# Nanobody designs against a DUF721 domain-containing protein

The target was a DUF721 domain-containing protein from a Gracilibacteria bacterium.

Target sequence: MKKLSIQDFNTNFRSNRDIETALAWNALKKYLEENNQSRVFASVKSIKVGEKNITISTKKSIINQELTMMKEGLIRSFEAAIKPLRDFKCEKIYFN

Starting nanobody, numbered sequentially along the chain: QVQLVESGGGLVQPGGSLRLSCAASGFTFSDYYMNWYRQVPGQGLEWVTSILSPDNIVYADSVKGRFTVSRDNPKSTVSLQMNSLKPEDTGVYYCMAGRRGNRDDRHWGQGTQVTVSS

Modelled complex:
Amino acid sequence: MKKLSIQDFNTNFRSNRDIETALAWNALKKYLEENNQSRVFASVKSIKVGEKNITISTKKSIINQELTMMKEGLIRSFEAAIKPLRDFKCEKIYFN
Amino acid sequence: QVQLVESGGGLVQPGGSLRLSCAASGFTFSDYYMNWYRQVPGQGLEWVTSILSPDNIVYADSVKGRFTVSRDNPKSTVSLQMNSLKPEDTGVYYCMAGRRGNRDDRHWGQGTQVTVSS
């Protein structure tokens, strides 16, 4: 099996998005469990971490409304979770 | 000079175990979060796990429950215990050190081959 060269690393690796996404999932799970909202967590289909934002997809408007009510706490939790990797200021959360 | 050296790869049967190690030198190890990536032939890198601290570890879904990452800051090492290995775990495993707070400061090892085959 051929090993990657330095050039292959630079071409094939562009971001920490896998790590940030995993950290965001853990932060969401912890926050929702601490607030007795585990059923809300079960409805989340995906999380996308952007440069200054996070998108949470549930495809259910009532679940999105519940998450919106917790937005300020979620922002703090996501910022704390990602801060070890970069200075992440979560300016907005999108709920789809 | 910065150096990351992986070891512990080899040939193992499905269901078996391997322990990878990555020895780091040339930088302040505690300033870095440590990572394992793997490459399957003909594909890009797949993230496997990251350890930011003993209490802050994340795994790819495909390895959760089977792989355990650990780090030893005094010895400047990171290890990956791989259990219940499957043929799809075959690949070249790379250690990566990312500097905390700086997404562009990364160091890569040379890789170690893991082959899971009956």

All structures and binding effects described here were computed rather than measured.

## Y33D/R106M

Y33D/R106M was predicted to weaken binding greatly relative to the starting design, which remained the template, the best design so far. The nanobody's Y33 in CDR1 had rested against target L85, and its R106 in CDR3 against target F13. Both had hydrogen-bonded to target N16. The variant could not be placed reliably, perhaps because it gave up an aromatic ring and both polar links together.

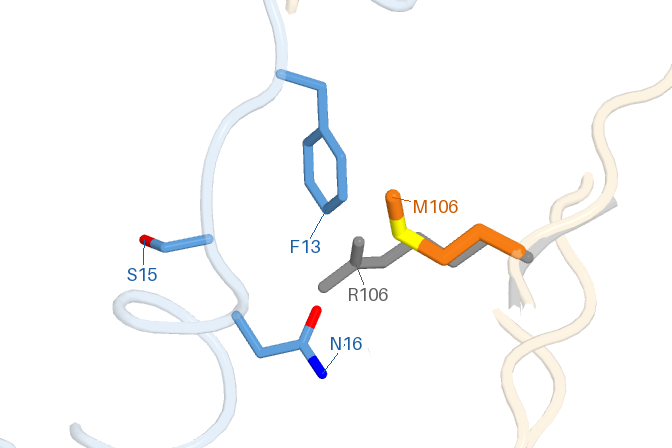
R106M laid onto the template's pose, with the old side chain gray, the new one orange and target F13, S15 and N16 blue. Dashes in these pictures mark polar contacts in a single prediction; the discussion ignores those that don't recur across predictions.

## G101N/R106N

Predicted affinity rose with G101N/R106N, which became the template. In CDR3, G101 had made backbone hydrogen bonds to target P84 and L85. N101 kept the L85 bond, lay against target R86 and bonded to the backbone of target D87. The neighboring R100 also engaged the target, gaining a backbone bond to K83, contact with P84 and a salt bridge to D87.

These gains apparently outweighed several losses: N106 held no lasting contact, nanobody Y33 and Y94 lost their bonds to target N16 and L4, and nanobody V92 left target M1.

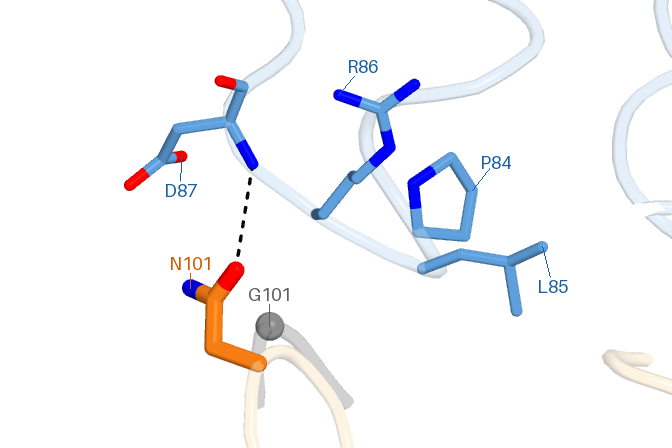
G101N beside target P84, L85, R86 and D87.

## V58E/R100Q

V58E/R100Q was expected to reduce affinity sharply and was dropped. V58 in CDR2 had covered target A22 and L23, a nonpolar helix surface poorly suited to glutamate. Glutamine at 100 lacked the charge for arginine's salt bridge to target D87. No dependable complex emerged, and either swap could have been responsible.

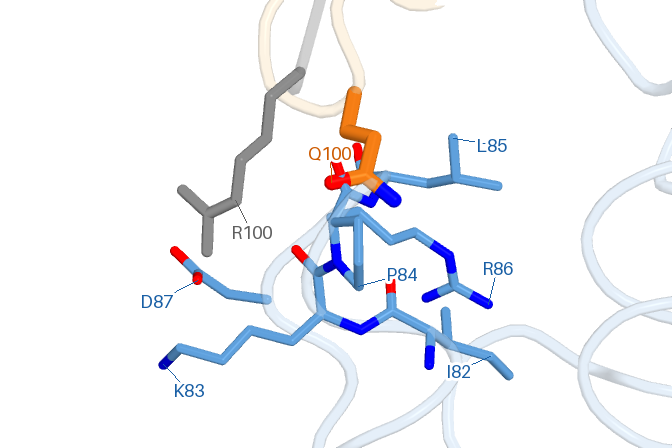
R100Q laid onto the template's pose, near target K83, P84, L85 and D87.

## S50D/N56G

The CDR2 pair S50D/N56G was predicted to impair binding severely, leaving the template unchanged. S50 had sat against target I19, while N56 only grazed target L23 and P84. The variant's placement was uncertain. Burying a carboxylate against isoleucine was a plausible cost, though glycine may also have loosened the loop.

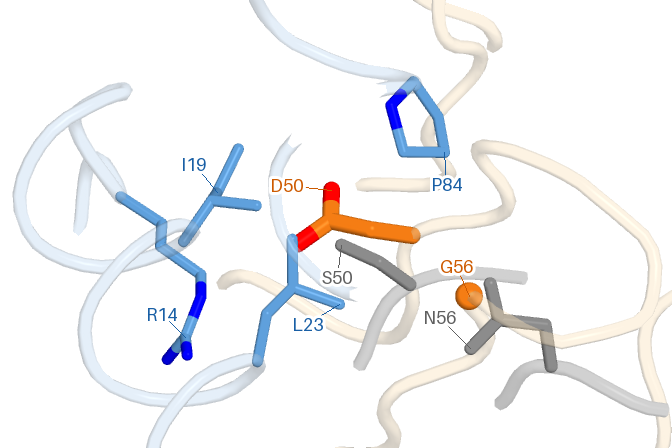
S50D/N56G with target R14, I19, L23 and P84.

## Y33A/S50R

Predicted affinity fell steeply with Y33A/S50R, and the variant was set aside. Alanine removed the ring that had met target L85, while arginine put a long, charged side chain where serine had touched target I19. Both changes seemed ill suited to these hydrophobic residues, but the model gave no trustworthy arrangement to inspect.

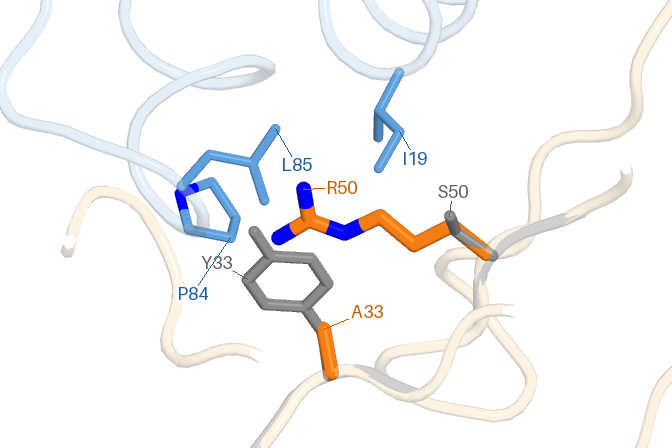
Y33A/S50R laid onto the template's pose, near target I19, P84 and L85.

## R100D/R103Q

R100D/R103Q was predicted to weaken binding greatly and was not kept. The swaps removed two CDR3 arginines that had formed salt bridges, R100 to target D87 and R103 to target E20. R103 had also bonded to the backbone of target N16, although it lay near the like charge of target R17. The binding mode became uncertain, possibly because aspartate at 100 would repel D87.

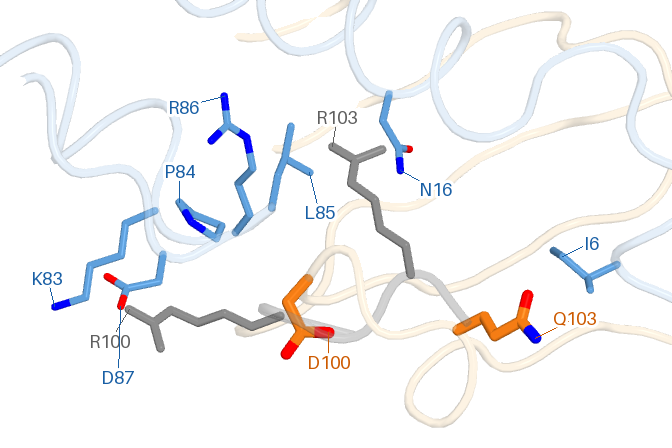
R100D/R103Q with target N16, K83, P84, L85 and D87.

## S50M/L52F

S50M/L52F was expected to reduce affinity substantially, so the template stood. Both swaps enlarged CDR2 side chains facing nonpolar target residues: S50 had touched I19, and L52 had touched P84 and L85. No reliable complex was obtained, suggesting that the pair's size or shape did not fit despite its hydrophobic character.

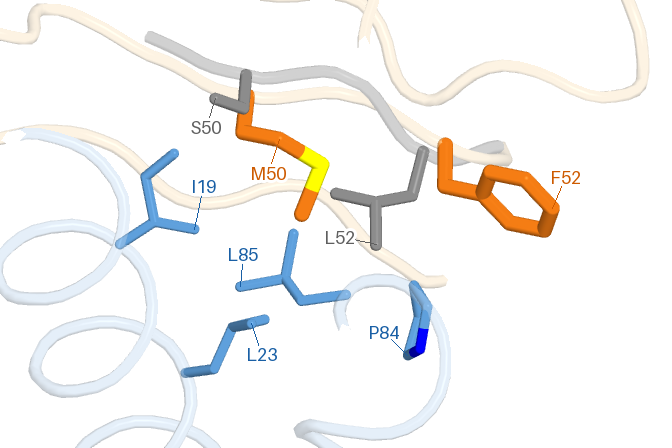
S50M/L52F beside target I19, L23, P84 and L85.

## S50T/L52F

S50T/L52F was predicted to strengthen binding and was adopted as the template. T50 kept the contact with target I19. F52 retained target P84 and L85 and also reached I19 and L23, spanning two helical segments. Elsewhere, nanobody N101 gained a hydrogen bond to target D87, while nanobody D104 lost a salt bridge to target R14.

This variant differed from the preceding one only at position 50, so threonine was clearly favored over methionine alongside F52. The ring's wider coverage probably helped, though its contribution was not separated from that of S50T.

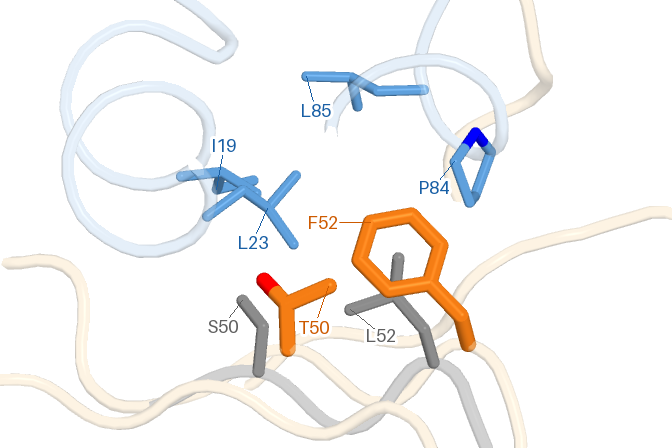
S50T/L52F beside target I19, L23, P84 and L85.

## F52I/N101I

With F52I/N101I, predicted affinity fell, and the template was retained. I52 still met target L23 and P84 but no longer reached I19 or L85. I101 made no persistent contact, whereas asparagine had hydrogen-bonded to target L85 and D87 and lain against R86. Reduced nonpolar coverage and lost polar links probably both mattered.

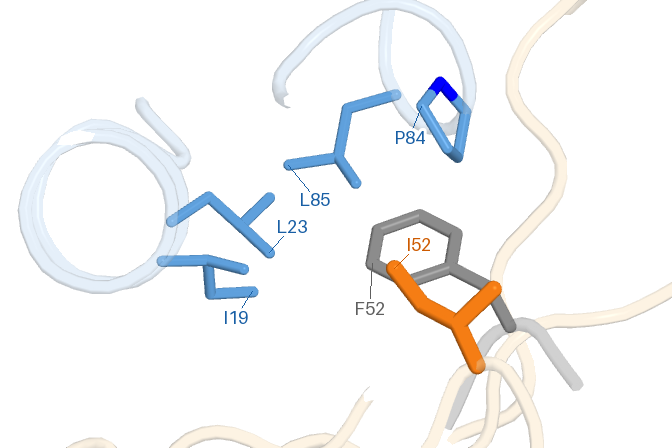
F52I beside target I19, L23, P84 and L85.

## N56V/R100T

N56V/R100T was predicted to impair binding markedly and went no further. N56 had been peripheral, whereas R100 had engaged target K83, P84 and D87. Threonine offered neither arginine's reach nor its charge, making it the likelier cause, although the variant's docking was too uncertain to confirm this.

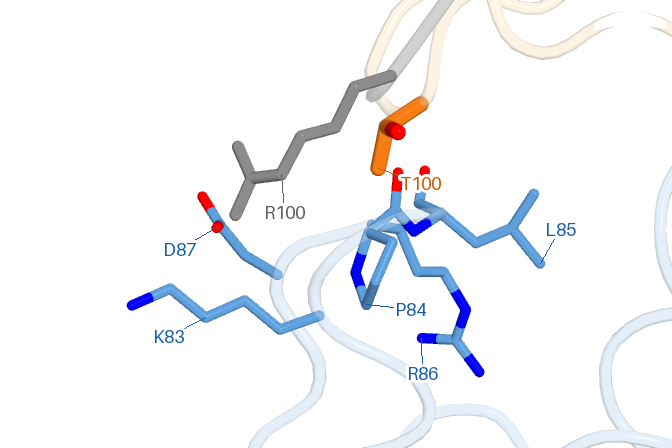
R100T laid onto the template's pose, near target K83, P84, L85 and D87.

## T50Y/N106T

Predicted affinity dropped sharply with T50Y/N106T, which was discarded. Y50 extended beyond target I19 to L23 and L85, and nanobody N56 gained a backbone bond to target A81. However, nanobody F52 lost target I19 and L23, and framework W47 lost target D18. Position 106 stayed disengaged. The tyrosine appeared to crowd out its neighbors, undoing existing contacts as it made its own.

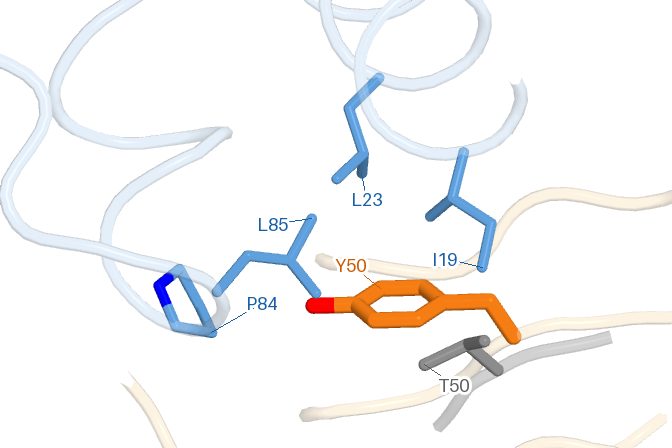
T50Y beside target I19, L23, P84 and L85.

## R103K/N106R

R103K/N106R was expected to enhance affinity and became the template. The restored R106 bonded to the backbone of target F13, lay against R14 and hydrogen-bonded to N16, where asparagine had made no lasting contact. Position 103 was marginal before and after: arginine had brushed target N16 and E51, and lysine brushed target R14. The contacts therefore pointed to R106, whose long side chain could bring hydrogen-bond donors to this target loop, though neither swap was tested alone.

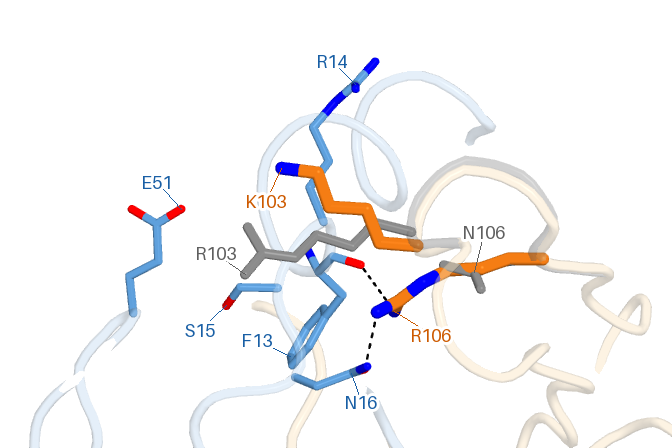
R103K/N106R with target F13, R14, N16 and E51.

## V58F/R106Y

V58F/R106Y was predicted to weaken binding considerably, and the template stayed as it was. Phenylalanine may have been too bulky for valine's place against target A22 and L23. Tyrosine was unlikely to reproduce arginine's bonds to both target F13 and N16. The modelled complex was too unreliable to distinguish these explanations.

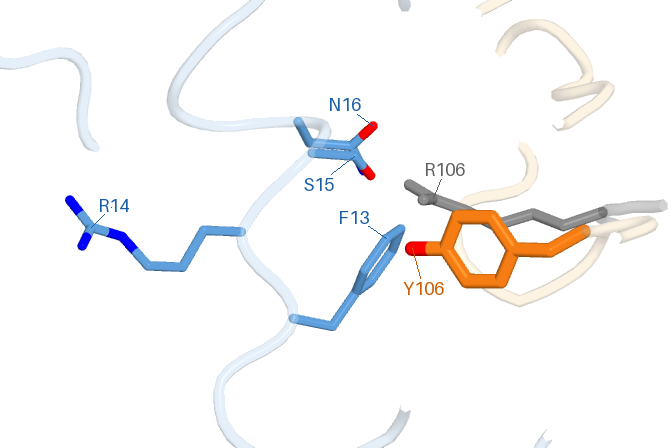
R106Y beside target F13, R14, S15 and N16.

## Y33I/R106S

Y33I/R106S was expected to reduce affinity and was not carried forward. I33 preserved contact with target L85 but could not make the bond to target N16 that Y33 had regained in the template. S106 only skimmed target F13, losing arginine's hydrogen bonds. New contacts from nanobody N102 to target N16 and from nanobody R100 to target R86 apparently did not make up the difference.

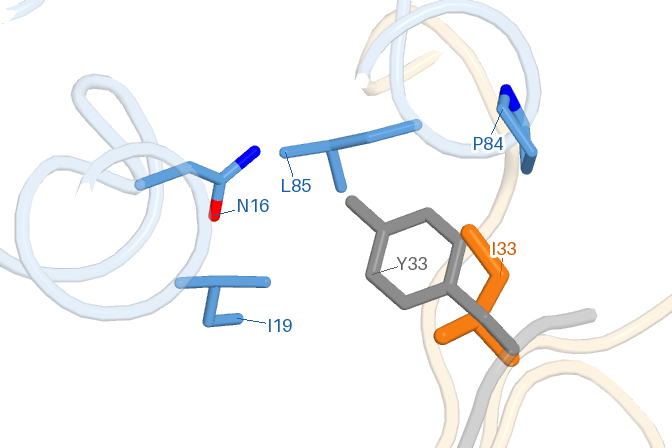
Y33I beside target N16, I19, P84 and L85.

## Y33L/N101P

A large fall in predicted affinity followed Y33L/N101P, leaving the template in place. Leucine lacked the hydroxyl with which Y33 could reach target N16. Proline removed both the side-chain amide and the backbone NH at 101, a position that had bonded to target L85 and D87, and it may have bent CDR3. The variant had no well-defined position on the target.

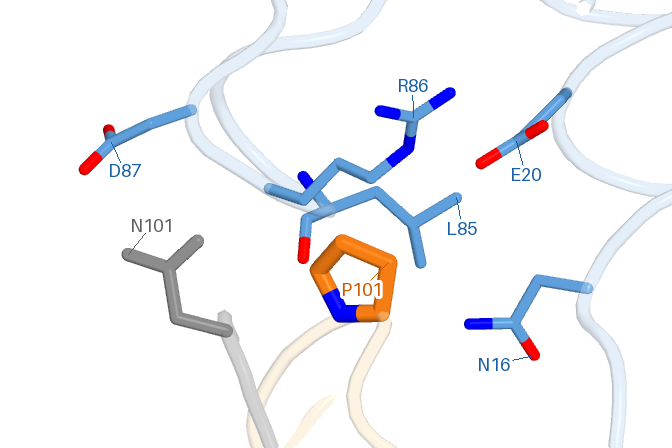
N101P laid onto the template's pose, near target L85, R86 and D87.

## Y33L/F52Y

Y33L/F52Y was predicted to impair binding severely and was also dropped. Besides removing the group that had bonded to target N16, it added a hydroxyl to the ring lying among target I19, L23, P84 and L85. Burying that polar group could have been costly. However, no credible complex emerged, and the shared Y33L swap might have accounted for both this result and the previous one.

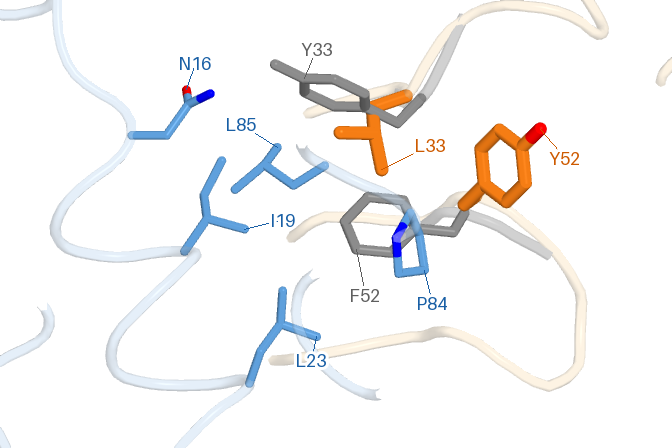
Y33L/F52Y laid onto the template's pose, near target N16, I19, L23, P84 and L85.

## N35V/F52P

N35V/F52P was expected to reduce affinity greatly, so the template was kept. V35 in CDR1 made fuller contact with target I19 than asparagine had. P52, however, touched only target P84, giving up I19, L23 and L85, and nanobody W47 lost target D18. The small gain at 35 probably could not offset the missing ring.

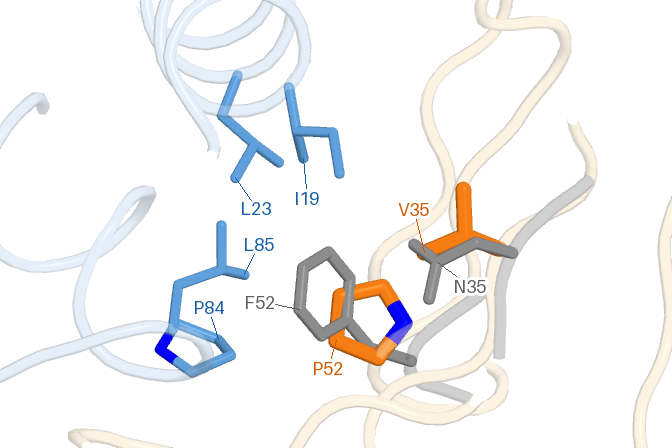
N35V/F52P beside target I19, L23, P84 and L85.

## I57E/N101Y

Predicted affinity fell substantially with I57E/N101Y, which was not adopted. Position 57 in CDR2 only grazed target N26 with either side chain. Y101 made just a glancing contact with target D87, losing asparagine's hydrogen bonds and its contact with R86. Nanobody Q39 and R100 gained contacts with target M1 and K83, respectively, but the loss at 101 seemed to dominate.

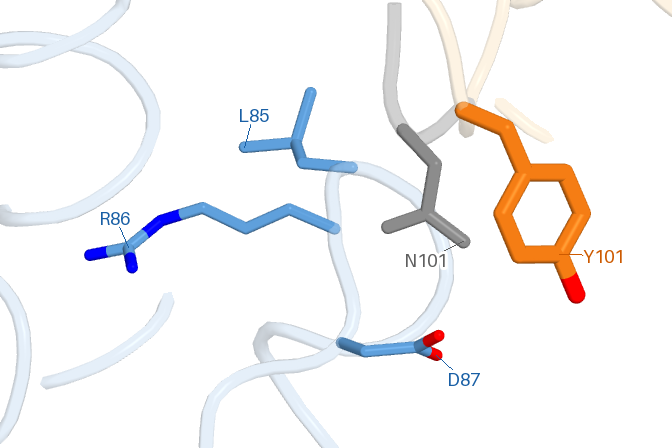
N101Y beside target L85, R86 and D87.

## The resulting design and what the predictions favored

The best design was the template produced by R103K/N106R. It differed from the start by S50T/L52F/G101N/R103K, with position 106 back at arginine. It was predicted to bind much more strongly than the start, through a confidently modelled interface.

Final sequence: QVQLVESGGGLVQPGGSLRLSCAASGFTFSDYYMNWYRQVPGQGLEWVTTIFSPDNIVYADSVKGRFTVSRDNPKSTVSLQMNSLKPEDTGVYYCMAGRRNNKDDRHWGQGTQVTVSS

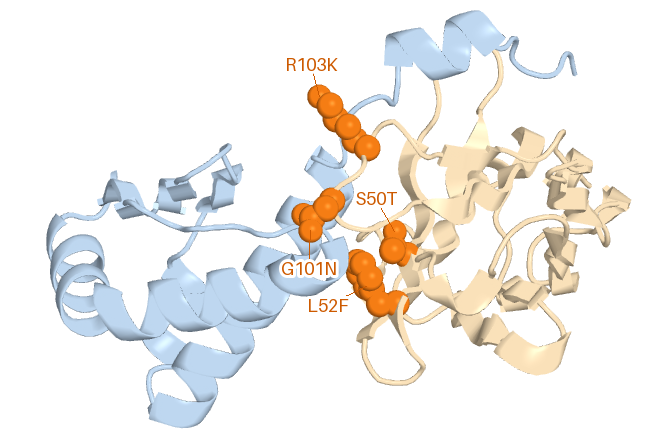
The final complex, with the target pale blue, the nanobody pale orange and side chains that differ from the start as orange spheres.

Because swaps came in pairs, most preferences were inferred. Against target I19, A22, L23, P84 and L85, the predictions favored a fitted nonpolar surface: a small, uncharged threonine at nanobody position 50, phenylalanine at 52 and valine at 58. Nanobody Y33 joined this patch to the polar target N16.

In CDR3, they favored long, positive side chains at 100, facing target K83 and D87, and at 106, facing target F13 to N16, with a compact hydrogen-bonding asparagine at 101 along target L85 to D87. Position 103 made little contact.

The framework, never varied, supplied the rest. W47 covered target D18, I19 and A22, while Y37, L45, Y94 and W108 together met target L4, F9 and F13. Other framework residues held the target's N-terminus.

The predictions argued against charge or excess bulk at 50 and 58, shrinking or hydroxylating the ring at 52, and replacing Y33, R100 or N101.